# Shaping a nanobody against a YbaB/EbfC family protein

A glutamate stands out from a β-strand of the target, with nanobody side chains gathered around its negative charge. The target is a YbaB/EbfC family nucleoid-associated protein from the bacterial candidate phyla. Every structure and effect described here is computed, and none rests on a binding measurement.

Target sequence: MFDKIKDLYHLKKQASALQKELSETIIEVTSPDDLIKVEMSCDQKVKSIHIDASYLDPSRQENLELQLKNVLASALSQSQQVAANKMKEMGGLEGLMGGM

Starting nanobody: QVQLVESGGGLVQAGGSLRLACIASGRTSSIVRVAWFRQAPGKEREFVAAISWTLGNTYYGESVKGRFTISRDNAKNTVYLQMNRLKPEDTAVYFCAAADPGYVNYSRPDDYDFWGQGTQVTVSS

A model of the two together, with the target as the first chain:
């Protein structure tokens, strides 16, 4: 009984440490055409977006939208990979399941 | 490689201001982040502030938030730390550090590849 209460308390502390680690871990992702850059923390918060000024031409709207979609998808995917790797390093799912 | 040289340290009264500079040289084209850390005698290095090299986003340690401002001038390969409302507990050697590409935890010293020699900041009461 008391061991399970201690285990839950330690899991809560591990989860908080993971959240802090992810919020401080920053990735920068670039669109395939190199004209859009996104900075994101690995808790999936966008910190900034830079779009090259050549995209301020209205005739380029469709390509801008495509490149932005691609770079945001890539940023989310990479941040999820980093989060999964950090969770494994901290004994994530195995630790939560009681050290199986 | 990359060399980092700090300047601007010194003695200042509590409540005063100092501006540190970190000048980067060598193979600087790959740097993605520059940070300031500080170390008081007998203590581990403490994160102070960081800036993204290309995008300019800034990050601050809780003890300095609102008092310190980090900025960059990429044309001069220089990062500045403006330190206002200095307190005696800000007394430390201040180190500049830089990181190559990859994901970087901005507050973790081990994620930084290059380090300066440090500059002393002493805040008297």
């Amino acid at each position: 009984m008391f061991d399970k209460i201690k285990d839950l308390y330690h899991l809560k502390k591990q989860a908080s440490a993971l959240q802090k680690e992810l919020s401080e871990t920053i990735i920068e992702v670039t669109s395939p055409d190199d004209l859009i850059k996104v900075e994101m923390s690995c808790d999936q918060k966008v910190k900034s977006i830079h779009i090259d000024a050549s995209y301020l031409d209205p005739s380029r709207q469709e390509n801008l939208e495509l490149q932005l979609k691609n770079v945001l998808a890539s940023a989310l995917s990479q941040s999820q990979q980093v989060a999964a790797n950090k969770m494994k390093e901290m004994g994530g799912l195995e630790g939560l399941m009681g050290g199986m | 490689q990359v060399q980092l040289v700090e300047s601007g340290g010194g003695l200042v009264q509590a409540g005063g201001s100092l501006r540190l500079a970190c000048i980067a040289s060598g193979r600087t084209s790959s740097i993605v982040r520059v940070a300031w850390f500080r170390q008081a005698p007998g203590k581990e290095r403490e994160f102070v502030a960081a800036i993204s090299w290309t995008l300019g986003n800034t990050y601050y340690g809780e003890s300095v938030k609102g008092r310190f401002t980090i900025s960059r001038d990429n044309a001069k390969n220089t990062v500045y730390l403006q330190m206002n409302r200095l307190k005696p507990e800000d007394t430390a050697v201040y180190f500049c550090a830089a990181a190559d590409p990859g994901y970087v935890n901005y507050s973790r010293p081990d994620d930084y590849d290059f380090w300066g020699q440090g500059t002393q900041v002493t805040v008297s009461s």

Numbering runs sequentially along each chain, rather than by an antibody scheme. The glutamate is the target's Glu39, contacted by the nanobody's CDR1 and CDR2 loops. CDR3 pairs its backbone with target Glu24 and Ile26 and reaches the neighbouring helices. Every substitution is made in the current lead, initially the starting nanobody.

## Trial 1: arginine 33 to tyrosine, tyrosine 59 to tryptophan, tyrosine 106 to phenylalanine

Q: What does an aromatic substitution in each loop do?

A: Predicted binding is weaker. All three positions still pack against target Ile26, and Val32 gains contact with target Glu28. But target Glu39 loses its salt bridge from position 33 and its hydrogen bond from 59, which may together explain the decline.

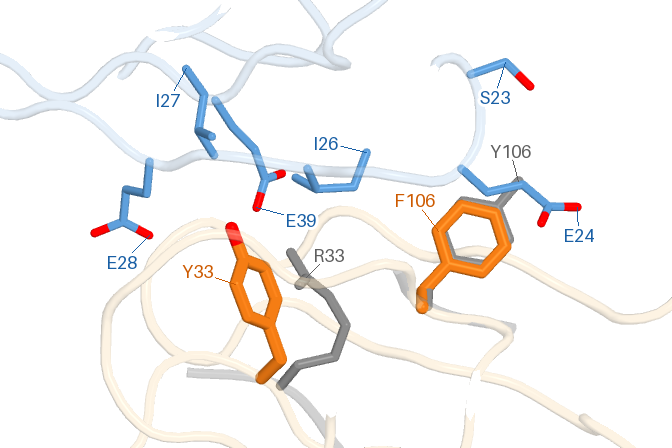
Tyrosine 106 to phenylalanine and arginine 33 to tyrosine near target Glu24, Ile26 and Glu39, with old side chains gray, new ones orange and target residues blue. Here and below, any dashes link polar atoms that lie close in one sampled model; the discussion ignores those that don't recur across predictions.

## Trial 2: threonine 54 to arginine, asparagine 57 to threonine, tyrosine 103 to isoleucine

Q: How does this combination across CDR2 and CDR3 fare?

A: Predicted affinity rises, and this becomes the current lead. Position 54 trades a hydrogen bond to target Glu28 for a salt bridge with Asp34 and packing on Lys37. Thr57 hydrogen-bonds to target Glu39 and Ser48, where asparagine only leaned on Glu39. Ile103 leaves target Thr25 and Lys86 to sit against Ile27 and Val82, a natural hydrophobic match. Any of the three could be responsible.

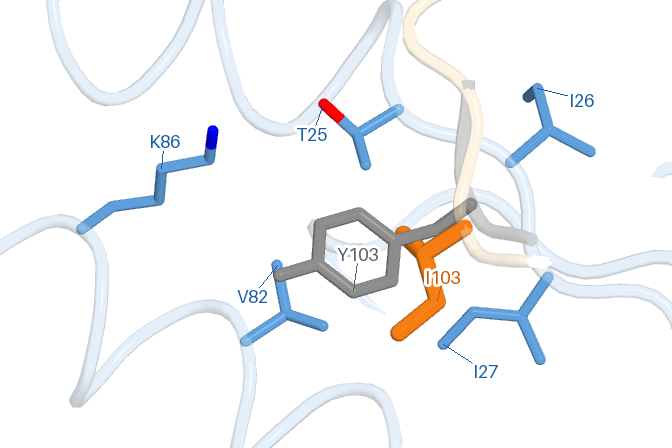
Tyrosine 103 to isoleucine among target Thr25, Ile27, Val82 and Lys86.

## Trial 3: tyrosine 59 to asparagine, isoleucine 103 to phenylalanine, asparagine 105 to serine

Q: What if two side chains shrink while one grows?

A: Predicted affinity falls sharply. No reliable complex emerges, so new contacts cannot be read. The substitutions disturb Tyr59's packing on target Ile26 and Lys47, Ile103's hydrophobic fit, and Asn105's hydrogen bond to target Glu21.

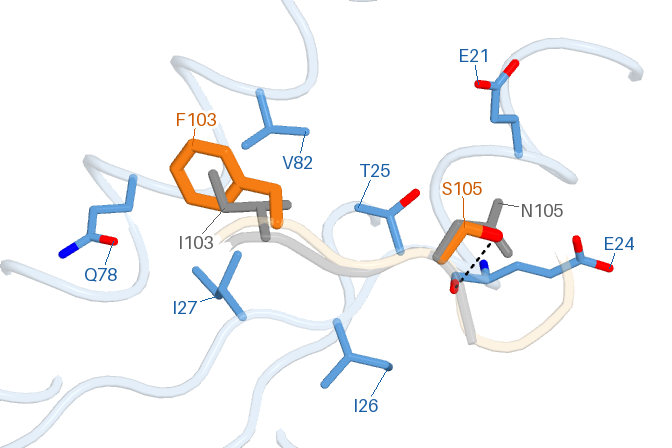
Isoleucine 103 to phenylalanine and asparagine 105 to serine near target Glu21, Ile27 and Val82.

## Trial 4: glycine 102 to isoleucine

Q: What follows from a branched hydrocarbon at this CDR3 position?

A: Predicted binding is about the same, and the current lead stays. Glycine only grazed target Ile26, whereas Ile102 forms a backbone hydrogen bond with target Glu28. Arg54 meanwhile loses its salt bridge to target Asp34.

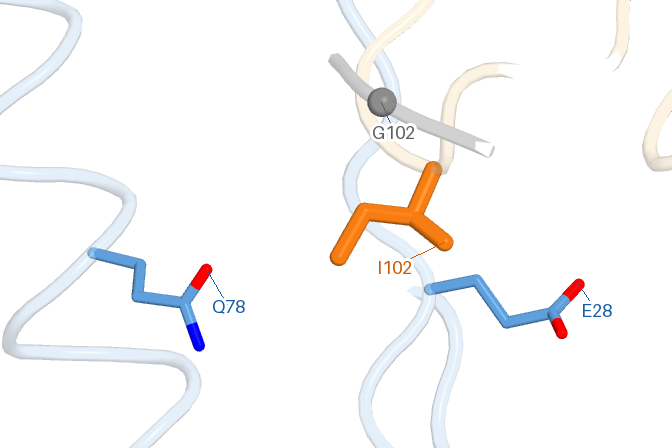
Glycine 102 to isoleucine near target Glu28 and Gln78.

## Trial 5: valine 104 to glutamate, asparagine 105 to tyrosine, serine 107 to asparagine

Q: How does rewriting the middle of CDR3 turn out?

A: It is expected to hurt badly, and no convincing pose is found. Val104 paired its backbone with target Ile26, while Asn105 and Ser107 hydrogen-bonded to target Glu21 and Glu24. A new negative charge near those acids is one plausible problem.

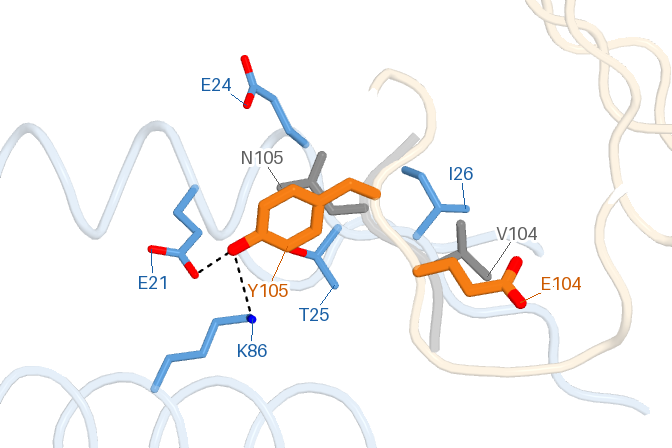
Asparagine 105 to tyrosine and valine 104 to glutamate near target Glu21, Glu24 and Ile26.

## Trial 6: arginine 33 to tyrosine, isoleucine 103 to valine, tyrosine 106 to tryptophan

Q: What do two new rings and a shorter branch bring?

A: They are predicted to diminish binding. Val103 keeps its predecessor's partners, Trp106 adds a hydrogen bond to the backbone of target Glu24, and Tyr33 replaces the salt bridge to target Glu39 with a hydrogen bond. However, Ser52, Arg54 and Tyr59 lose contact with target Glu39, Asp34 and Lys47 respectively, suggesting that CDR2 sits less well.

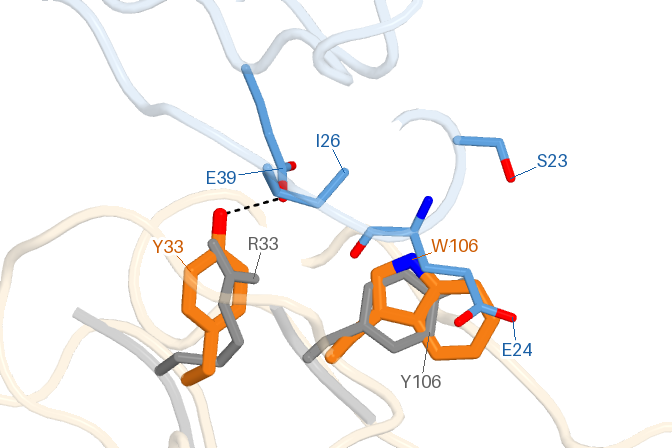
Tyrosine 106 to tryptophan and arginine 33 to tyrosine near target Glu24, Ile26 and Glu39.

## Trial 7: glycine 102 to threonine

Q: What happens with a polar branched residue here?

A: It is predicted to boost binding, and joins the current lead. Thr102 makes the backbone hydrogen bond to target Glu28 that glycine lacked, while Arg54 leaves target Asp34 and Tyr59 leaves Lys47. Isoleucine made the same bond, so the contacts do not explain the difference. A smaller, polar side chain may better suit this acidic neighbourhood.

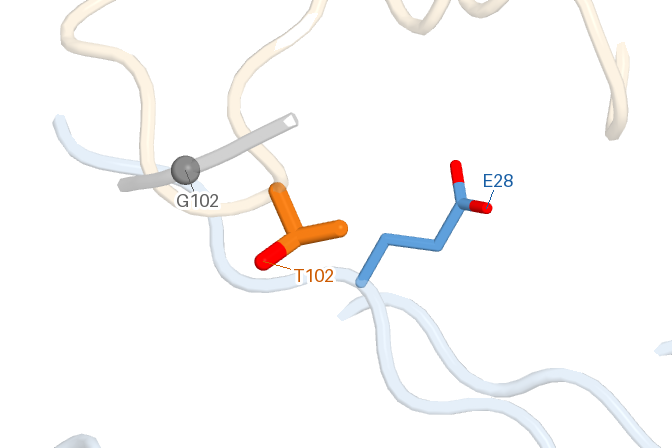
Glycine 102 to threonine beside target Glu28.

## Trial 8: arginine 33 to asparagine, threonine 57 to leucine, tyrosine 106 to lysine

Q: Where does changing the chemistry of all three loops take us?

A: Predicted binding is far weaker, with no dependable pose. Arg33 and Thr57 both made polar contacts with target Glu39, and Arg33 and Tyr106 both covered target Ile26. Disturbing both patches at once is probably too much.

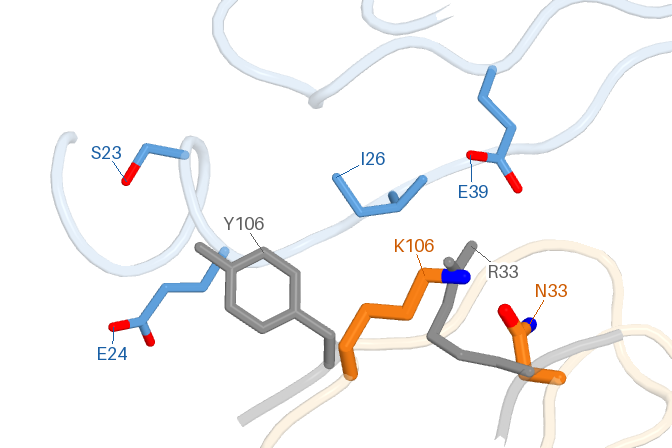
Tyrosine 106 to lysine and arginine 33 to asparagine near target Glu24, Ile26 and Glu39.

## Trial 9: asparagine 105 to arginine, arginine 108 to alanine

Q: What if a positive charge moves along CDR3?

A: Predicted affinity holds roughly steady, so the current lead is kept. Ala108 gives up the salt bridge to target Glu21 but also ends a like-charge approach to Lys86. Arg105 replaces a hydrogen bond to target Glu21 with a salt bridge to Glu24 and broader packing, which may compensate.

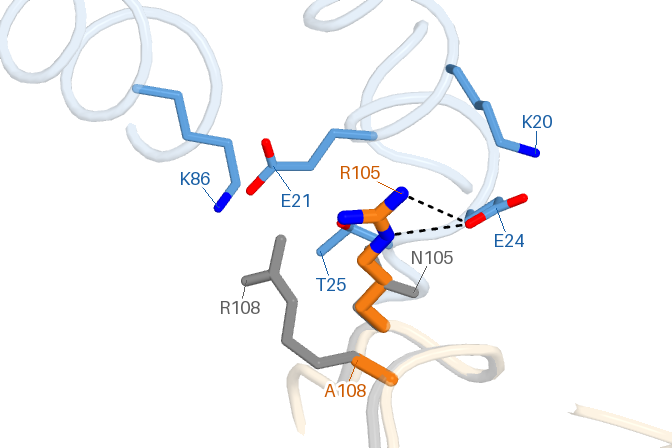
Asparagine 105 to arginine and arginine 108 to alanine near target Glu21, Glu24 and Lys86.

## Trial 10: arginine 54 to valine, isoleucine 103 to valine, tyrosine 106 to arginine

Q: And two valines with a new arginine?

A: Predicted affinity drops steeply. Arg54, by now salt-bridged to target Glu28, gives way to a valine that only brushes Lys37, and Leu55 and Thr57 lose contacts too. Val103 comes away from target Ile27 and Val82. Arg106 keeps tyrosine's contacts and adds a hydrogen bond to the backbone of target Ser23, apparently too little in return.

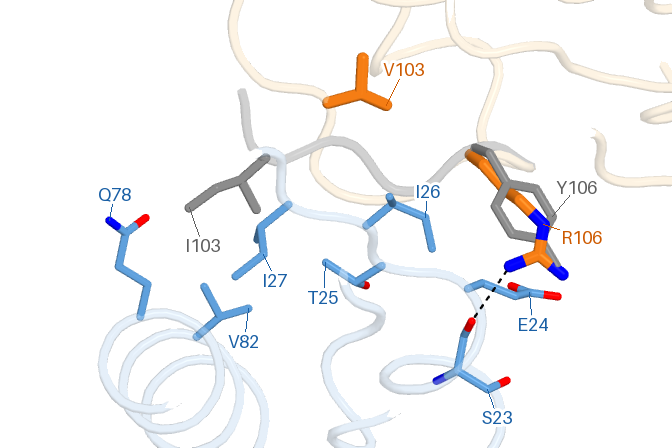
Tyrosine 106 to arginine and isoleucine 103 to valine near target Ser23, Ile27 and Val82.

## Trial 11: leucine 55 to alanine, valine 104 to glycine, arginine 108 to glycine

Q: What comes of trimming three side chains?

A: This is expected to hurt greatly, and the complex cannot be modelled with confidence. Leu55 lay across target Glu28, Lys37, Glu39, Ser48 and His50, and Arg108 paired with target Glu21. Besides those likely losses, the glycines may loosen CDR3 where it pairs with the target's backbone.

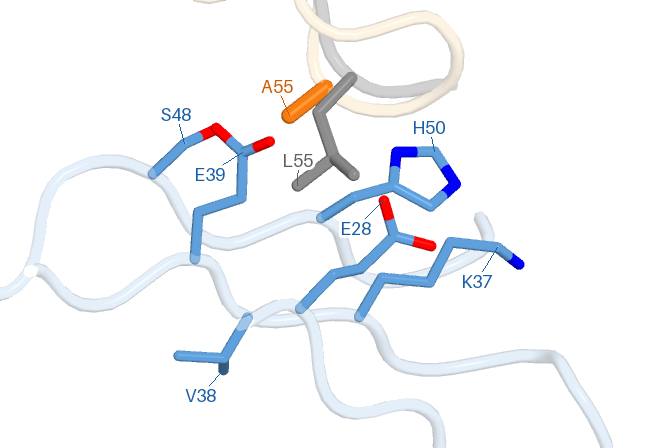
Leucine 55 to alanine near target Lys37, Glu39 and His50, with the variant laid onto the earlier design's pose.

## Trial 12: arginine 108 to glycine

Q: What does this substitution do alone?

A: Predicted binding weakens. Gly108 has no lasting target contact, so the salt bridge to target Glu21 seems worth more than relief from Lys86. Unlike in trial 9, no new arginine replaces the charge, and glycine may also add flexibility.

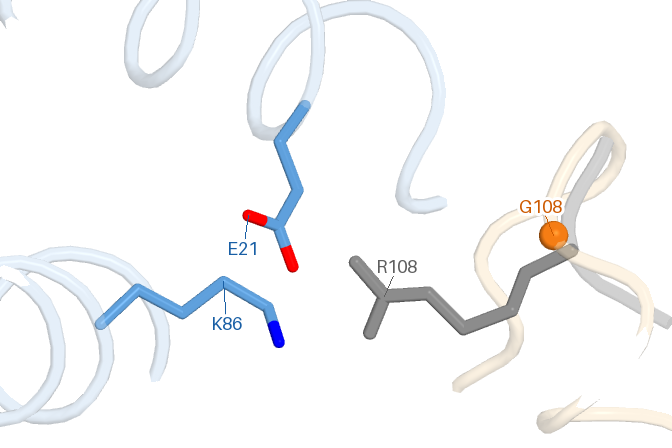
Arginine 108 to glycine near target Glu21 and Lys86.

## Trial 13: leucine 55 to glycine

Q: What if this CDR2 side chain is removed entirely?

A: Predicted affinity falls. Leucine's broad packing dwindles to a faint touch on target Ser48, and Arg54 ends up near the like charge of target Lys37. Even polar side chains have carbon stems, which leucine probably covers usefully.

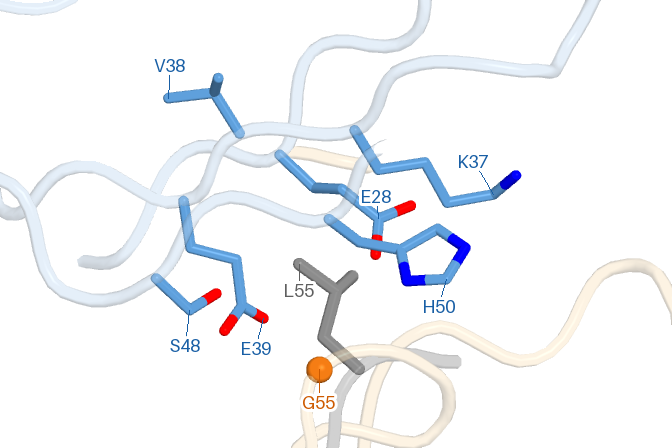
Leucine 55 to glycine near target Lys37, Ser48 and His50.

## Trial 14: leucine 55 to histidine

Q: How does a polar ring compare with leucine?

A: It is expected to hurt. His55 packs on target Lys37 and His50 but misses Glu28, Glu39 and Ser48, and Arg54 again approaches Lys37's charge. A flat ring seems to fit this surface less well.

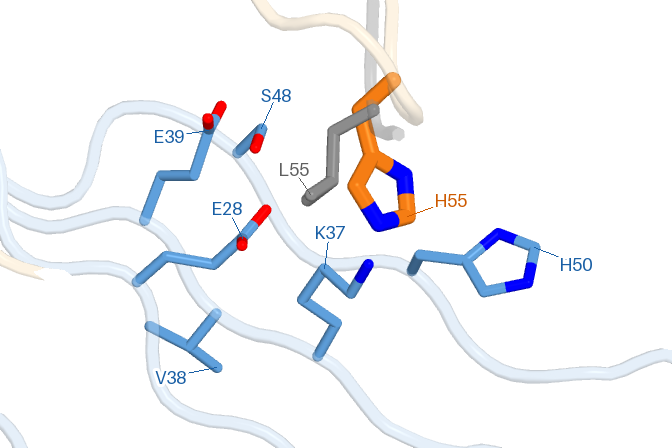
Leucine 55 to histidine near target Lys37, Glu39 and His50.

## Trial 15: valine 32 to asparagine, serine 52 to lysine, leucine 55 to histidine

Q: What happens when two more substitutions accompany that histidine?

A: Predicted binding is much weaker. Lys52 gains a salt bridge to target Glu28 and His55 a hydrogen bond to target His50. Yet positions 52 and 57 stop hydrogen-bonding to target Glu39, Arg54 loses Glu28 and Lys37, and Asn32 scarcely reaches Glu28, where valine packed. The long lysine may displace its neighbours.

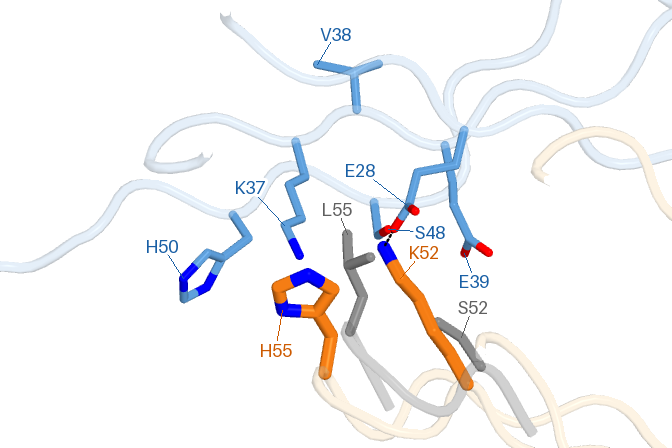
Leucine 55 to histidine and serine 52 to lysine near target Glu28, Glu39 and His50.

## Trial 16: tyrosine 59 to aspartate

Q: What does an acid in place of this ring do?

A: Predicted affinity is essentially unchanged, and tyrosine stays. Packing on target Ile26 is exchanged for a salt bridge with Lys47, while Leu55 slips off target Glu28. Gain and losses appear to balance.

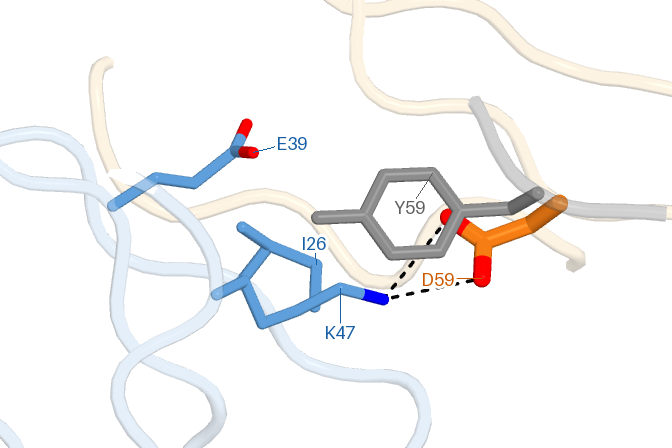
Tyrosine 59 to aspartate near target Ile26, Glu39 and Lys47.

## Trial 17: tyrosine 59 to valine, asparagine 105 to histidine, serine 107 to arginine

Q: How does a smaller CDR2 residue combine with two larger ones in CDR3?

A: The set is predicted to diminish binding. Val59 leaves target Ile26 without finding another partner, and Ser52 loses its hydrogen bond to target Glu39. His105 bonds to target Glu24 instead of Glu21. Arg107 turns serine's hydrogen bond with Glu24 into a salt bridge, but lies near target Lys20, which may offset the attraction.

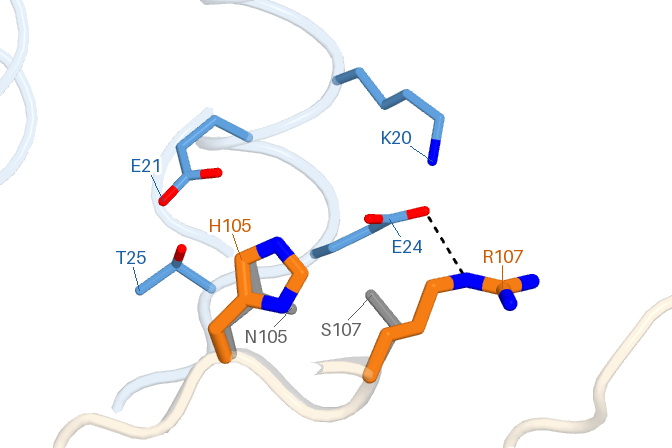
Asparagine 105 to histidine and serine 107 to arginine near target Lys20, Glu21 and Glu24.

## Trial 18: arginine 33 to methionine, aspartate 100 to threonine

Q: What results from removing two opposite charges?

A: Predicted binding is stronger, and both substitutions enter the current lead. Met33 keeps the packing on target Ile26 without the salt bridge to Glu39, and Arg54 gains packing on target Glu28. Neither residue at 100 contacts the target steadily. Methionine may suit the hydrophobic Ile26, or losing an acid may help near an acidic surface; this trial cannot separate the two.

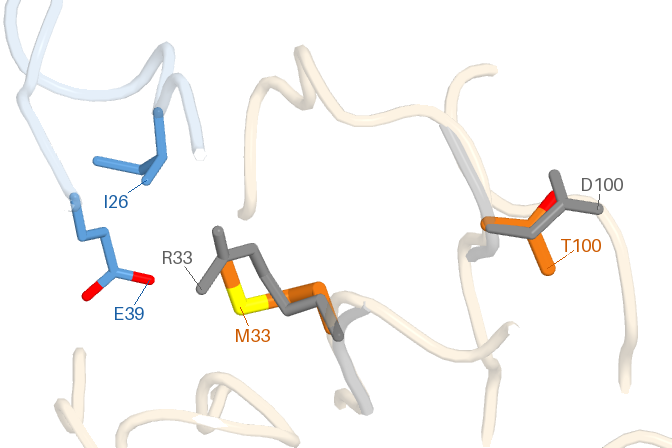
Arginine 33 to methionine and aspartate 100 to threonine near target Ile26 and Glu39.

## Trial 19: serine 52 to tyrosine, asparagine 105 to lysine, serine 107 to histidine

Q: What if three small polar residues grow?

A: Predicted affinity plunges, and no trustworthy pose remains. The original side chains hydrogen-bonded to target Glu39, Glu21 and Glu24 respectively. Bulkier replacements may not fit those short distances.

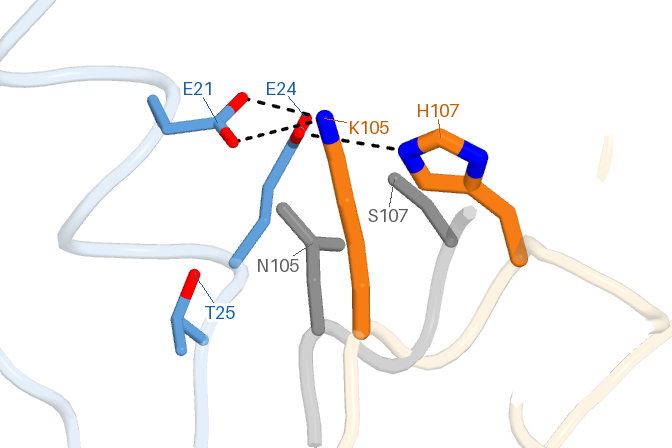
Asparagine 105 to lysine and serine 107 to histidine near target Glu21, Glu24 and Thr25.

## What this target wants from a binder

The best design comes from trial 18 and retains the substitutions of trials 2 and 7. Its modelled interface is confident, and its predicted binding is far stronger than the starting nanobody's.

Final nanobody: QVQLVESGGGLVQAGGSLRLACIASGRTSSIVMVAWFRQAPGKEREFVAAISWRLGTTYYGESVKGRFTISRDNAKNTVYLQMNRLKPEDTAVYFCAAATPTIVNYSRPDDYDFWGQGTQVTVSS

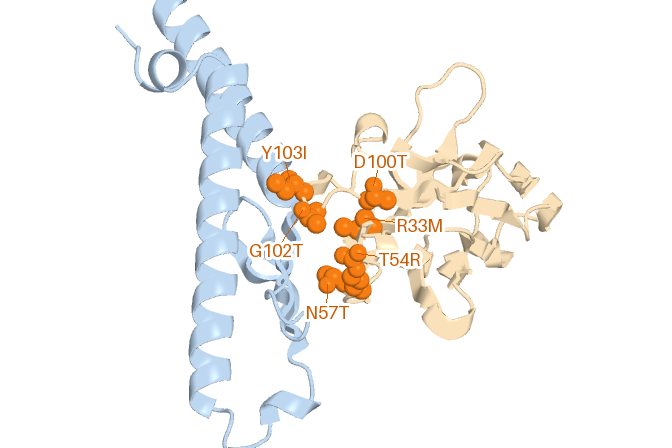
The final complex, with the target pale blue, the nanobody pale orange and side chains that differ from the start as orange spheres.

The predictions favor a CDR3 that pairs backbone to backbone with the target: Thr102 with Glu28, Val104 with Ile26 and Tyr106 with Glu24. Hydrophobic packing supports it, with Met33, Tyr59 and Tyr106 on target Ile26, and Ile103 against target Ile27 and Val82. Leucine is preferred at 55, over target Lys37 and Ser48, and aspartate is a tolerated alternative at 59.

For the target's acids, the predictions favor compact hydrogen-bond donors: Ser52 and Thr57 at Glu39, Asn105 at Glu21 and Ser107 at Glu24. Arg54 and Arg108 add salt bridges to target Glu28 and Glu21, while Glu39 can do without one. Much of this evidence comes from grouped substitutions.

The predictions discourage glycine or histidine at 55 and removing the charge at 108 without replacement. Combinations that enlarge position 52, put tyrosine at 33 or replace Val104 or Tyr106 also fare poorly. A new salt bridge is not expected to help much if neighbouring contacts are lost to make it.